# An antibody Fv against an actinomycete ribonuclease H family protein

The target is a ribonuclease H family protein from Actinomycetes, possibly a single domain of it. Its binding site combines polar, charged and aromatic residues from helices, a strand and nearby loops.

Target sequence: MIIVSTDGSCLRNPGGAIGWAWVNHHGPSASGGAGTGTNQIAELRAVLEAILAHPGSEPLLIESDSQYAIKCASEWISGWRRNGWRTSTGGAVRNVEIIKQIDRAINTRPGPVRFRWVRGHVGNYFNEQADT

Starting Fv: VH: EVKLEESGGGLVQPGGSMKLSCVASGFDLNDQSINWVRQSPEKGLEWVAEILVDDDEDVTYYAESVKGRFTISSDKSKRSVYLQMNNLRAEDTGIYFCSLSIDEGGYWGQGTLVTVSS VL: QAVVTQESALTTSPGETVTLTCRSSTGAVADGHYANWVQEKPDHLFTGLIGGTNIRAPGVPARFSGSLIGDKAALTITGAQTDDEAIYFCALNIDLRRVFGGGTKLTVL

Modelled complex:
């Protein structure tokens, strides 16, 4: 099993610069910054990047301290797909473009992807990346 | 110590409105998922609504039986979650609980009784 | 509309292993249904035990375990204790909704 911790942040949320990071428990890590956005987008981006960086057939466990990111990628994603990516009021799911990318990444990966919420953080690493 | 306390229940006539409160203590509401669940002798436990409280935008879900009539909301500064119930029906009668998701501790409040009767 | 079905009552003895089940009218229960198990003790004292099929809430004793068995979600109590006497509800996520079962009354004699 491959275990990868993720974290995302947005400087001066909302609308500030976003940063994302993941850390493989066996050593590899990566981080990045991109444009502007929200904490939600940054957390989802960290999950997406972690999945894309770990292709293959081994089970992948993604850890995040964001309940939003975990629930989007796990509990809610299949229901949204079946409902045509709509909320209960019929509007578009918020952040739907990156959530669709996560869905595609999960479904095209040969091995299973699972998610675990953890209390904790890689937030200091994030703030450093977002500032640079 | 994590604690959830419901309040705001009582007697109301059909077609009336009521607002329930769930006050959280011992944890930060931000990034936490709170559910409203009701219990009645006739239907047992019935999920009503969920809110994931978030610093960007809360995410909400509703049971089909309450959609369009009930609104779940939060006030992080008061550590509170609310359930605004409009156009109440006899079928809405029950004990209403707020609860924290399992991975966040699985805590439930003591419940508040809502009676919808002429 | 989905119906979630549980045994109405089960009886066990201290030290025994007992399994409660949870089935859906819509088909086989899978990990994507995120089965939850909740315990009710007298005077409406609810405690969440298991979520996501097999994940224990913090502080829940290890004798409680969740699994999928055949087409059903299952709660297994390994070495039942007298204070495990309670009503146990399961809930399944079906199409962005949580659907509760009718509950199983567990008696420990």
């Amino acid at each position: 099993m491959i275990i990868v911790s993720t974290d995302g942040s947005c400087l001066r949320n909302p609308g500030g610069a976003i940063g994302w990071a993941w850390v493989n428990h066996h050593g590899p890590s990566a981080s990045g910054g991109a444009g502007t956005g929200t904490n939600q987008i940054a957390e989802l981006r960290a999950v997406l990047e972690a999945i894309l960086a770990h292709p293959g057939s081994e089970p992948l466990l993604i850890e995040s301290d964001s309940q939003y990111a975990i629930k989007c990628a796990s509990e809610w994603i299949s229901g949204w797909r079946r409902n045509g990516w709509r909320t209960s009021t019929g509007g578009a799911v918020r952040n739907v473009e990156i959530i669709k990318q996560i869905d595609r990444a999960i479904n095209t990966r040969p091995g299973p992807v699972r998610f675990r919420w953890v209390r904790g953080h890689v937030g200091n690493y994030f703030n450093e990346q977002a500032d640079t | 110590e994590v604690k959830l306390e419901e309040s705001g229940g009582g007697l109301v006539q059909p077609g009336g409105s009521m607002k329930l409160s769930c006050v959280a203590s011992g944890f930060d509401l931000n990034d936490q998922s709170i559910n409203w669940v009701r219990q009645s002798p006739e239907k047992g436990l019935e999920w009503v609504a969920e809110i994931l409280v978030d610093d960007d935008e809360d995410v909400t879900y509703y049971a089909e039986s309450v959609k369009g009539r009930f609104t779940i909301s939060s006030d992080k500064s008061k550590r509170s979650v609310y359930l605004q119930m409009n156009n109440l029906r006899a079928e809405d009668t029950g004990i209403y609980f707020c609860s924290l998701s399992i991975d966040e501790g699985g805590y439930w409040g003591q419940g508040t009784l809502v009676t919808v009767s002429s | 509309q989905a119906v979630v079905t549980q045994e109405s009552a089960l009886t066990t003895s201290p030290g025994e292993t007992v399994t409660l089940t949870c089935r859906s009218s819509t088909g086989a229960v899978a990990d994507g249904h995120y089965a939850n198990w909740v315990q009710e003790k007298p005077d409406h004292l609810f405690t969440g035990l298991i979520g996501g099929t097999n994940i224990r809430a913090p502080g829940v004793p290890a004798r409680f375990s969740g699994s999928l068995i055949g087409d059903k979600a299952a709660l297994t109590i390994t070495g039942a204790q007298t204070d495990d006497e309670a009503i146990y509800f399961c809930a399944l996520n079906i199409d962005l909704r949580r659907v509760f079962g009718g509950g199983t009354k567990l008696t420990v004699l």

Numbering runs sequentially along each chain, without antibody-specific conventions. All structures and effects here come from computation, and none has been measured experimentally. Each step is compared with the current lead, initially the starting Fv.

## The heavy-chain loops and their light-chain neighbors

The first step is heavy D56K/S101Q, and predicted binding is much weaker. In the lead, heavy Asp56 of CDR-H2 hydrogen-bonds to target Asn13 and the backbone of Asn39 and Gln40, while heavy Ser101 of CDR-H3 has no consistent partner. The variant cannot be placed reliably. Lysine cannot accept those hydrogen bonds and brings positive charge near target Arg94, but either mutation could be responsible.

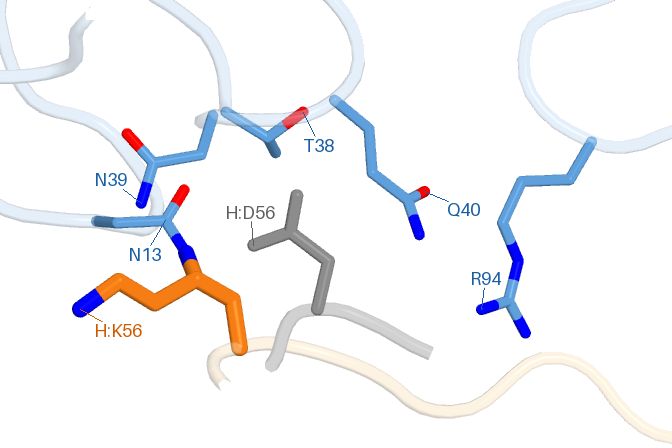
Heavy D56K with target Asn13, Thr38, Asn39, Gln40 and Arg94, showing the old side chain in gray, the new in orange and the target in blue. Throughout, dashed lines are the polar contacts of just the one model drawn; only those that persist from model to model count as bonds in the text.

With heavy D103H, predicted binding is essentially unchanged. This CDR-H3 position trades a hydrogen bond to target Gln67 for contact with Ile70 and Trp117, and heavy Glu104 gains a salt bridge to target Arg119. The gains and loss seem to balance, and the lead stays.

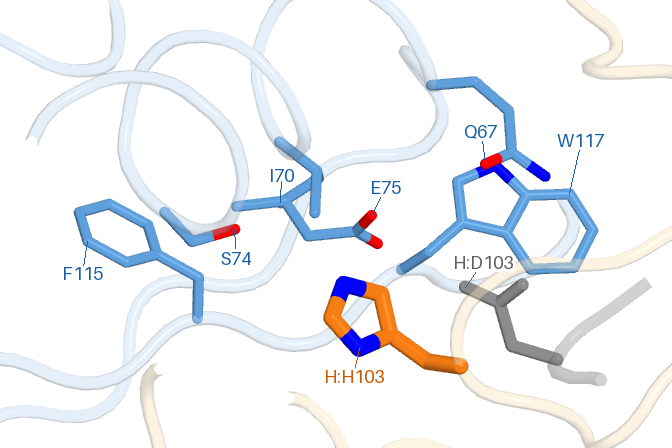
Heavy D103H with target Gln67, Ile70 and Trp117.

Heavy S101Q with light Y34N is strongly disfavored by the calculation. Light Tyr34 in CDR-L1 rests against target Ser74 and Glu75, which a shorter asparagine may not reach. However, no dependable pose emerges, and the recurrence of S101Q makes it an equally plausible cause.

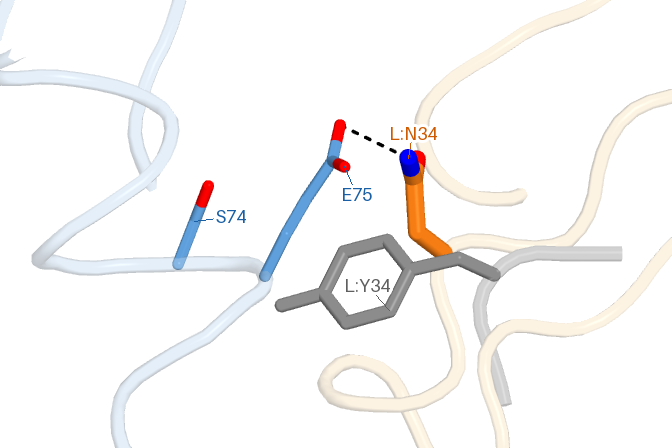
Light Y34N with target Ser74 and Glu75.

On heavy S33Y, the modelled interface deteriorates sharply. Heavy Ser33 in CDR-H1 only grazes target Lys71, and the tyrosine variant finds no settled binding position. This single mutation suggests there is too little room for a ring: a residue with little contact can still be constrained in size.

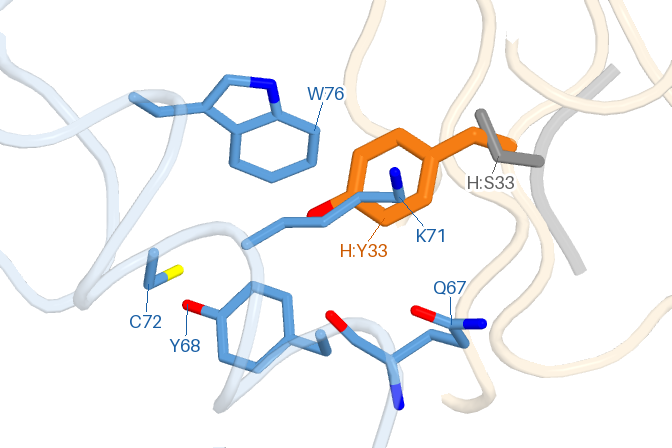
Heavy S33Y laid onto the lead's pose, with target Gln67, Tyr68, Lys71 and Trp76.

Next comes heavy S101V with light L96Y/R98E, and predicted binding is far weaker. In the lead's CDR-L3, Leu96 lies against target Trp76, Gly79 and Trp80, and Arg98 forms a salt bridge with target Glu75, though close to Lys71. Reversing that charge could repel Glu75. With no trustworthy pose, its effect cannot be separated from tyrosine's added hydroxyl and bulk or valine's branching.

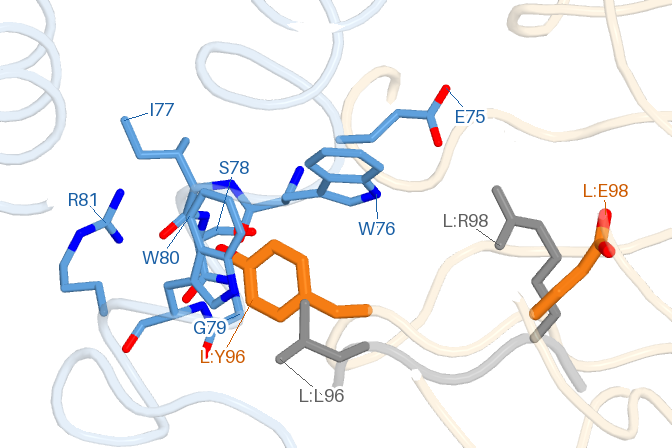
Light L96Y/R98E laid onto the lead's pose, with target Glu75, Trp76, Gly79 and Trp80.

The calculation heavily disfavors heavy D54G/D55S. These CDR-H2 aspartates hydrogen-bond to target Gln40 and Asn39, respectively, and without them the complex is poorly defined. Glycine has no side chain to offer Gln40 and may loosen the loop, although the serine could also contribute.

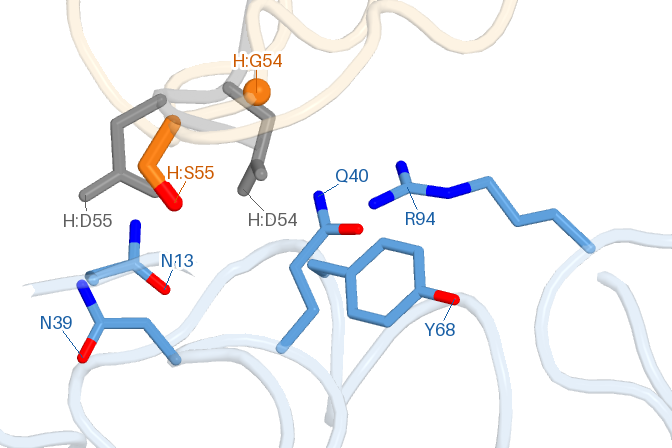
Heavy D54G/D55S with target Asn39, Gln40 and Tyr68.

Heavy S33R with light L96Q makes the modelled interface deteriorate severely, leaving no credible pose. Arginine puts bulk and positive charge beside target Lys71, while glutamine brings a polar amide to the hydrophobic Trp76 and Trp80. Both are plausible liabilities, and the crowding explanation would agree with S33Y.

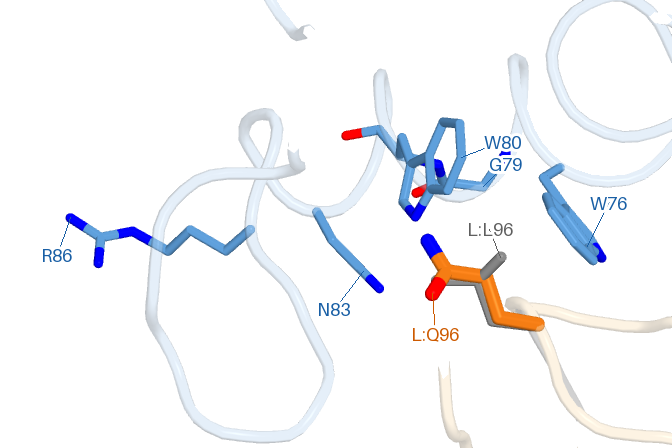
Light L96Q laid onto the lead's pose, with target Trp76, Gly79 and Trp80.

Heavy D103F leaves predicted binding about where it was. The ring touches target Trp117, replacing the aspartate's hydrogen bond to Gln67. As with histidine, polar contact can apparently be exchanged for aromatic contact at little cost or benefit, so Asp103 remains.

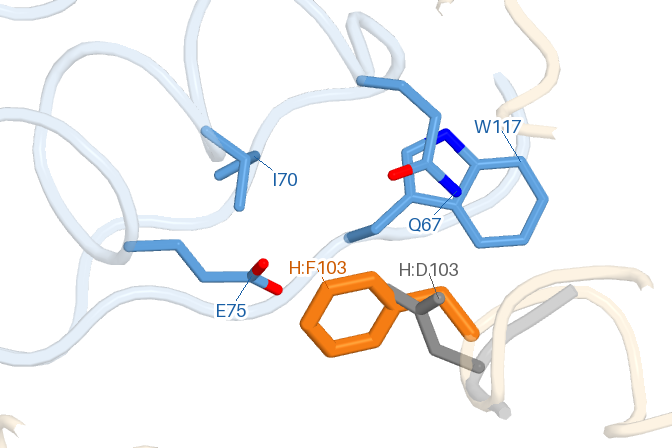
Heavy D103F with target Gln67, Ile70 and Trp117.

For heavy D31L with light R98K, predicted binding is much weaker. Heavy Asp31 in CDR-H1 nestles against target Ser66 and Gln67 and hydrogen-bonds to the backbone of Gln67 and Tyr68. Leucine's side chain cannot form such bonds, whereas lysine keeps the charge that pairs with target Glu75. D31L is therefore the likelier culprit, but the mutations are not separated and the variant's placement is uncertain.

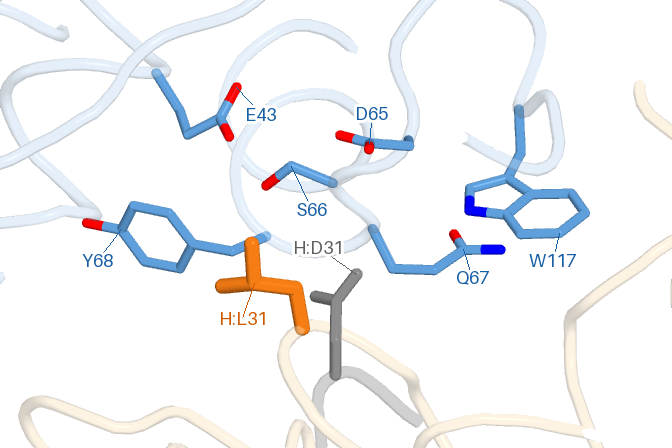
Heavy D31L with target Ser66, Gln67 and Tyr68.

Heavy D54S/D56E is favored by the calculation and becomes the current lead. Heavy Ser54 keeps a hydrogen bond to target Gln40. Heavy Glu56 gives up the bonds to target Asn13 and Asn39, gains one to Thr38 and still holds the Gln40 backbone. Elsewhere, heavy Lys67 gains a bond to the target's Ser88 backbone, and heavy Glu57 loses one to Gln40. The pair may fit better while easing charge crowding in this acidic loop, though neither mutation can be credited alone.

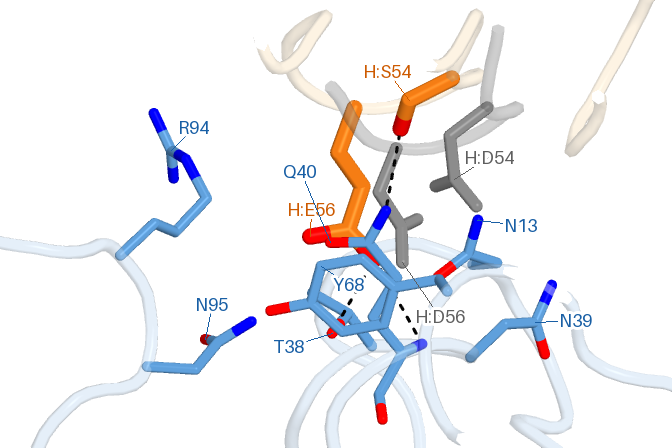
Heavy D54S/D56E with target Asn13, Thr38, Asn39 and Gln40.

## The target's strand and the helix beside it

With light N54D, predicted binding is stronger, and the mutation is carried forward. The CDR-L2 asparagine has no lasting target contact, whereas the similarly sized aspartate forms a salt bridge with target Arg114. That charge pairing probably explains the gain. Nearby, heavy Glu104 replaces heavy Ile102 against target Trp117, and light Tyr34 bonds to the target's Ser74 backbone.

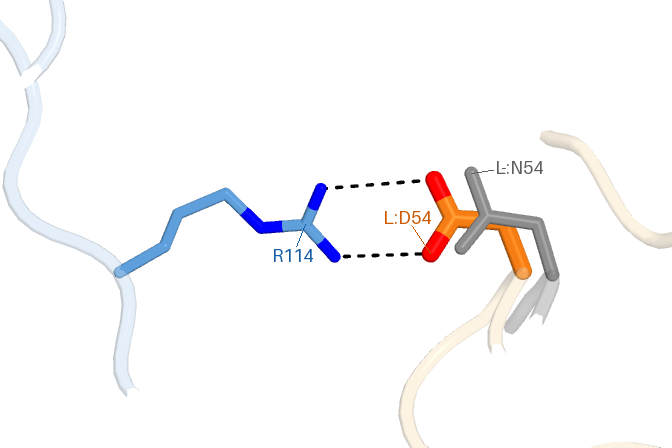
Light N54D with target Arg114.

Heavy I102R with light Y34K/L96F improves the modelled interface, and all three mutations enter the lead. Heavy Arg102 lies against target Trp117, which Ile102 had left, despite the like charge of nearby Arg119. Light Lys34 leaves target Ser74, stays against Glu75 and hydrogen-bonds to the Phe115 backbone. Light Phe96 covers target Trp76, Gly79 and Trp80 as leucine did, now with an aromatic face. Heavy Glu56 also gains a salt bridge to target Arg94, and heavy Asp103 a bond to the Trp117 backbone. A better grip on the strand may contribute, but the credit belongs to the combination.

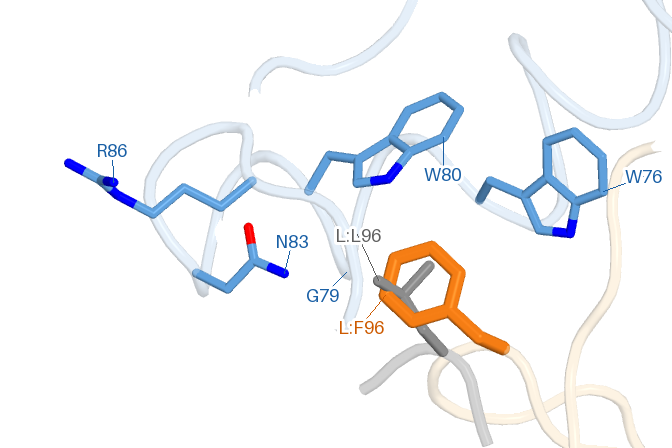
Light L96F with target Trp76, Gly79 and Trp80.

## Around target Glu75 and the helical tryptophans

Light D54Q/N93R gives weaker predicted binding, so the lead stands. Light Gln54 loses the salt bridge and only brushes target Arg114. In CDR-L3, Arg93 turns the asparagine's hydrogen bond with target Glu75 into a salt bridge, but approaches the positive Lys71. Both the lost charge pair and this repulsion could outweigh the new bridge.

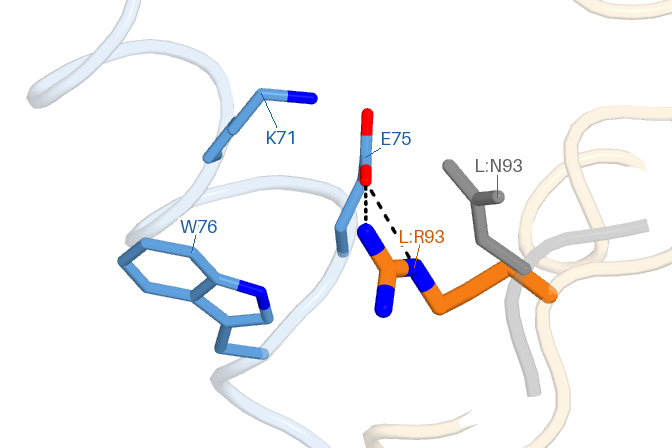
Light N93R with target Lys71, Glu75 and Trp76.

The calculation disfavors light F96W. The larger ring keeps target Gly79 and Trp80 and reaches Asn83 and Ser88, but loses Trp76. Wider contact apparently does not compensate for leaving that aromatic partner.

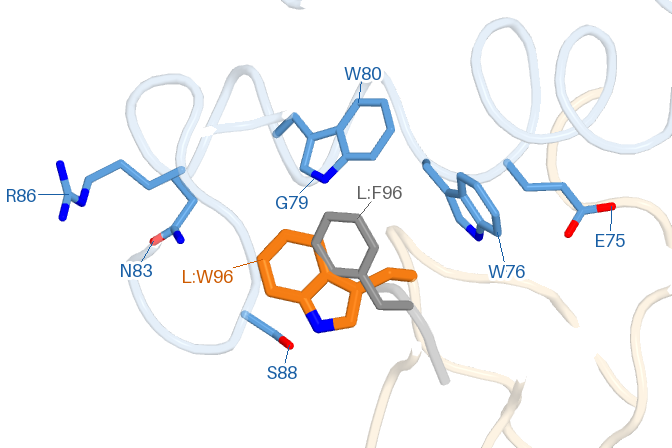
Light F96W with target Trp76, Gly79, Trp80, Asn83 and Ser88.

After heavy V59T, the modelled interface holds roughly steady, and the lead keeps valine. Both residues touch target Trp76 from CDR-H2, although the variant also has heavy Glu50 near the like-charged target Glu75. Their similar branched shapes probably explain the tolerance.

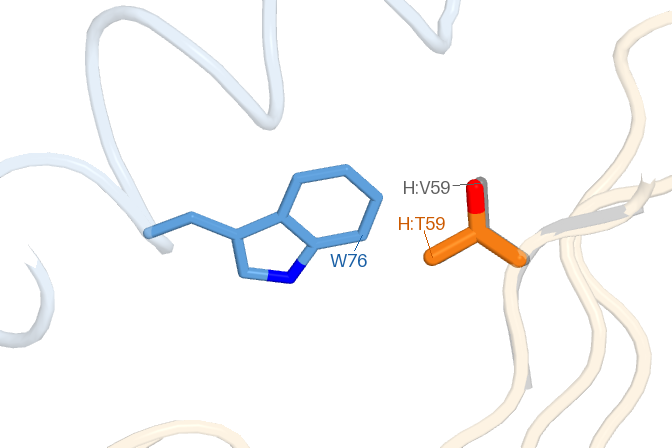
Heavy V59T with target Trp76.

Light F96T makes predicted binding weaker. Threonine retains target Trp76 but loses Gly79 and Trp80, and light Asp95 moving against Gly79 does not make up the difference. Together with F96W, this suggests that the side chain does best when it spans both target tryptophans.

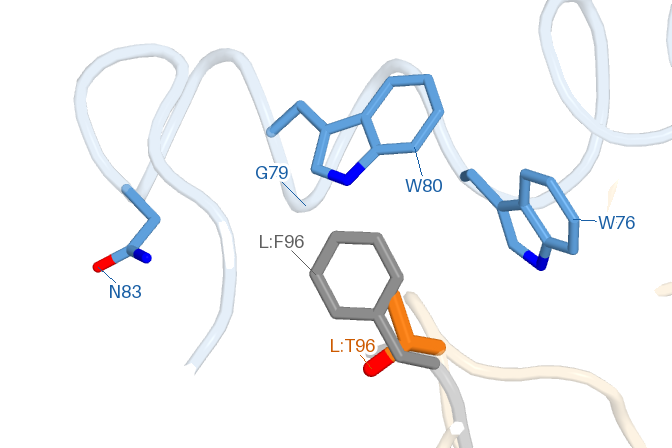
Light F96T with target Trp76, Gly79 and Trp80.

## What the target wants across the interface

The best design carries heavy D54S/D56E/I102R and light Y34K/N54D/L96F. Its predicted binding is far stronger than that of the starting Fv, and its interface is modelled with confidence.

Final Fv: VH: EVKLEESGGGLVQPGGSMKLSCVASGFDLNDQSINWVRQSPEKGLEWVAEILVSDEEDVTYYAESVKGRFTISSDKSKRSVYLQMNNLRAEDTGIYFCSLSRDEGGYWGQGTLVTVSS VL: QAVVTQESALTTSPGETVTLTCRSSTGAVADGHKANWVQEKPDHLFTGLIGGTDIRAPGVPARFSGSLIGDKAALTITGAQTDDEAIYFCALNIDFRRVFGGGTKLTVL

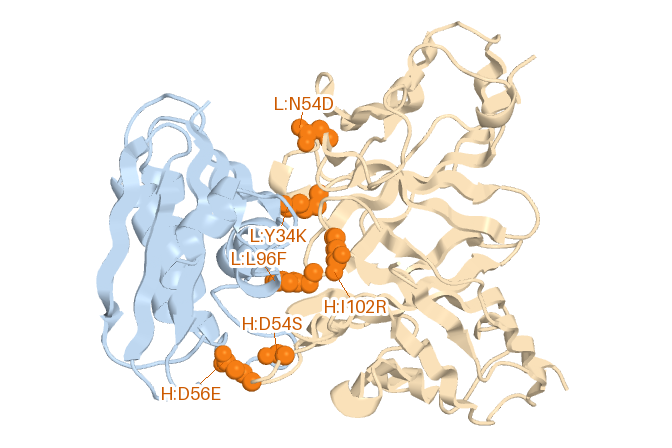
The final complex, with the target in pale blue, the binder in pale orange and side chains that differ from the start as orange spheres.

The predictions favor a hydrophobic side chain at light 96 that covers target Trp76 through Trp80, with phenylalanine ahead of tryptophan and threonine. Heavy Tyr61 and a valine or threonine at heavy 59 also meet Trp76.

Around that patch, the favored design places acids opposite target arginines: light Asp54 and Asp31 at Arg114, heavy Glu56 and Glu57 at Arg94, heavy Glu104 at Arg119, and light Asp95 at Arg82. Only light Asp54 shows its benefit as a single mutation. Hydrogen-bonding side chains at heavy 31, 54 and 56 hold the target's Gln67–Tyr68 backbone and Thr38–Gln40 segment. The long side chains of heavy Arg102 and light Lys34 reach the target's strand, while heavy 103 tolerates an acid or a ring.

The calculations argue against bulk at heavy 33. Less certainly, because these mutations come in combinations, they discourage replacing heavy Ser101 or light Arg98, removing hydrogen-bond acceptors from heavy 31, 54 or 56, and adding positive charge near target Lys71.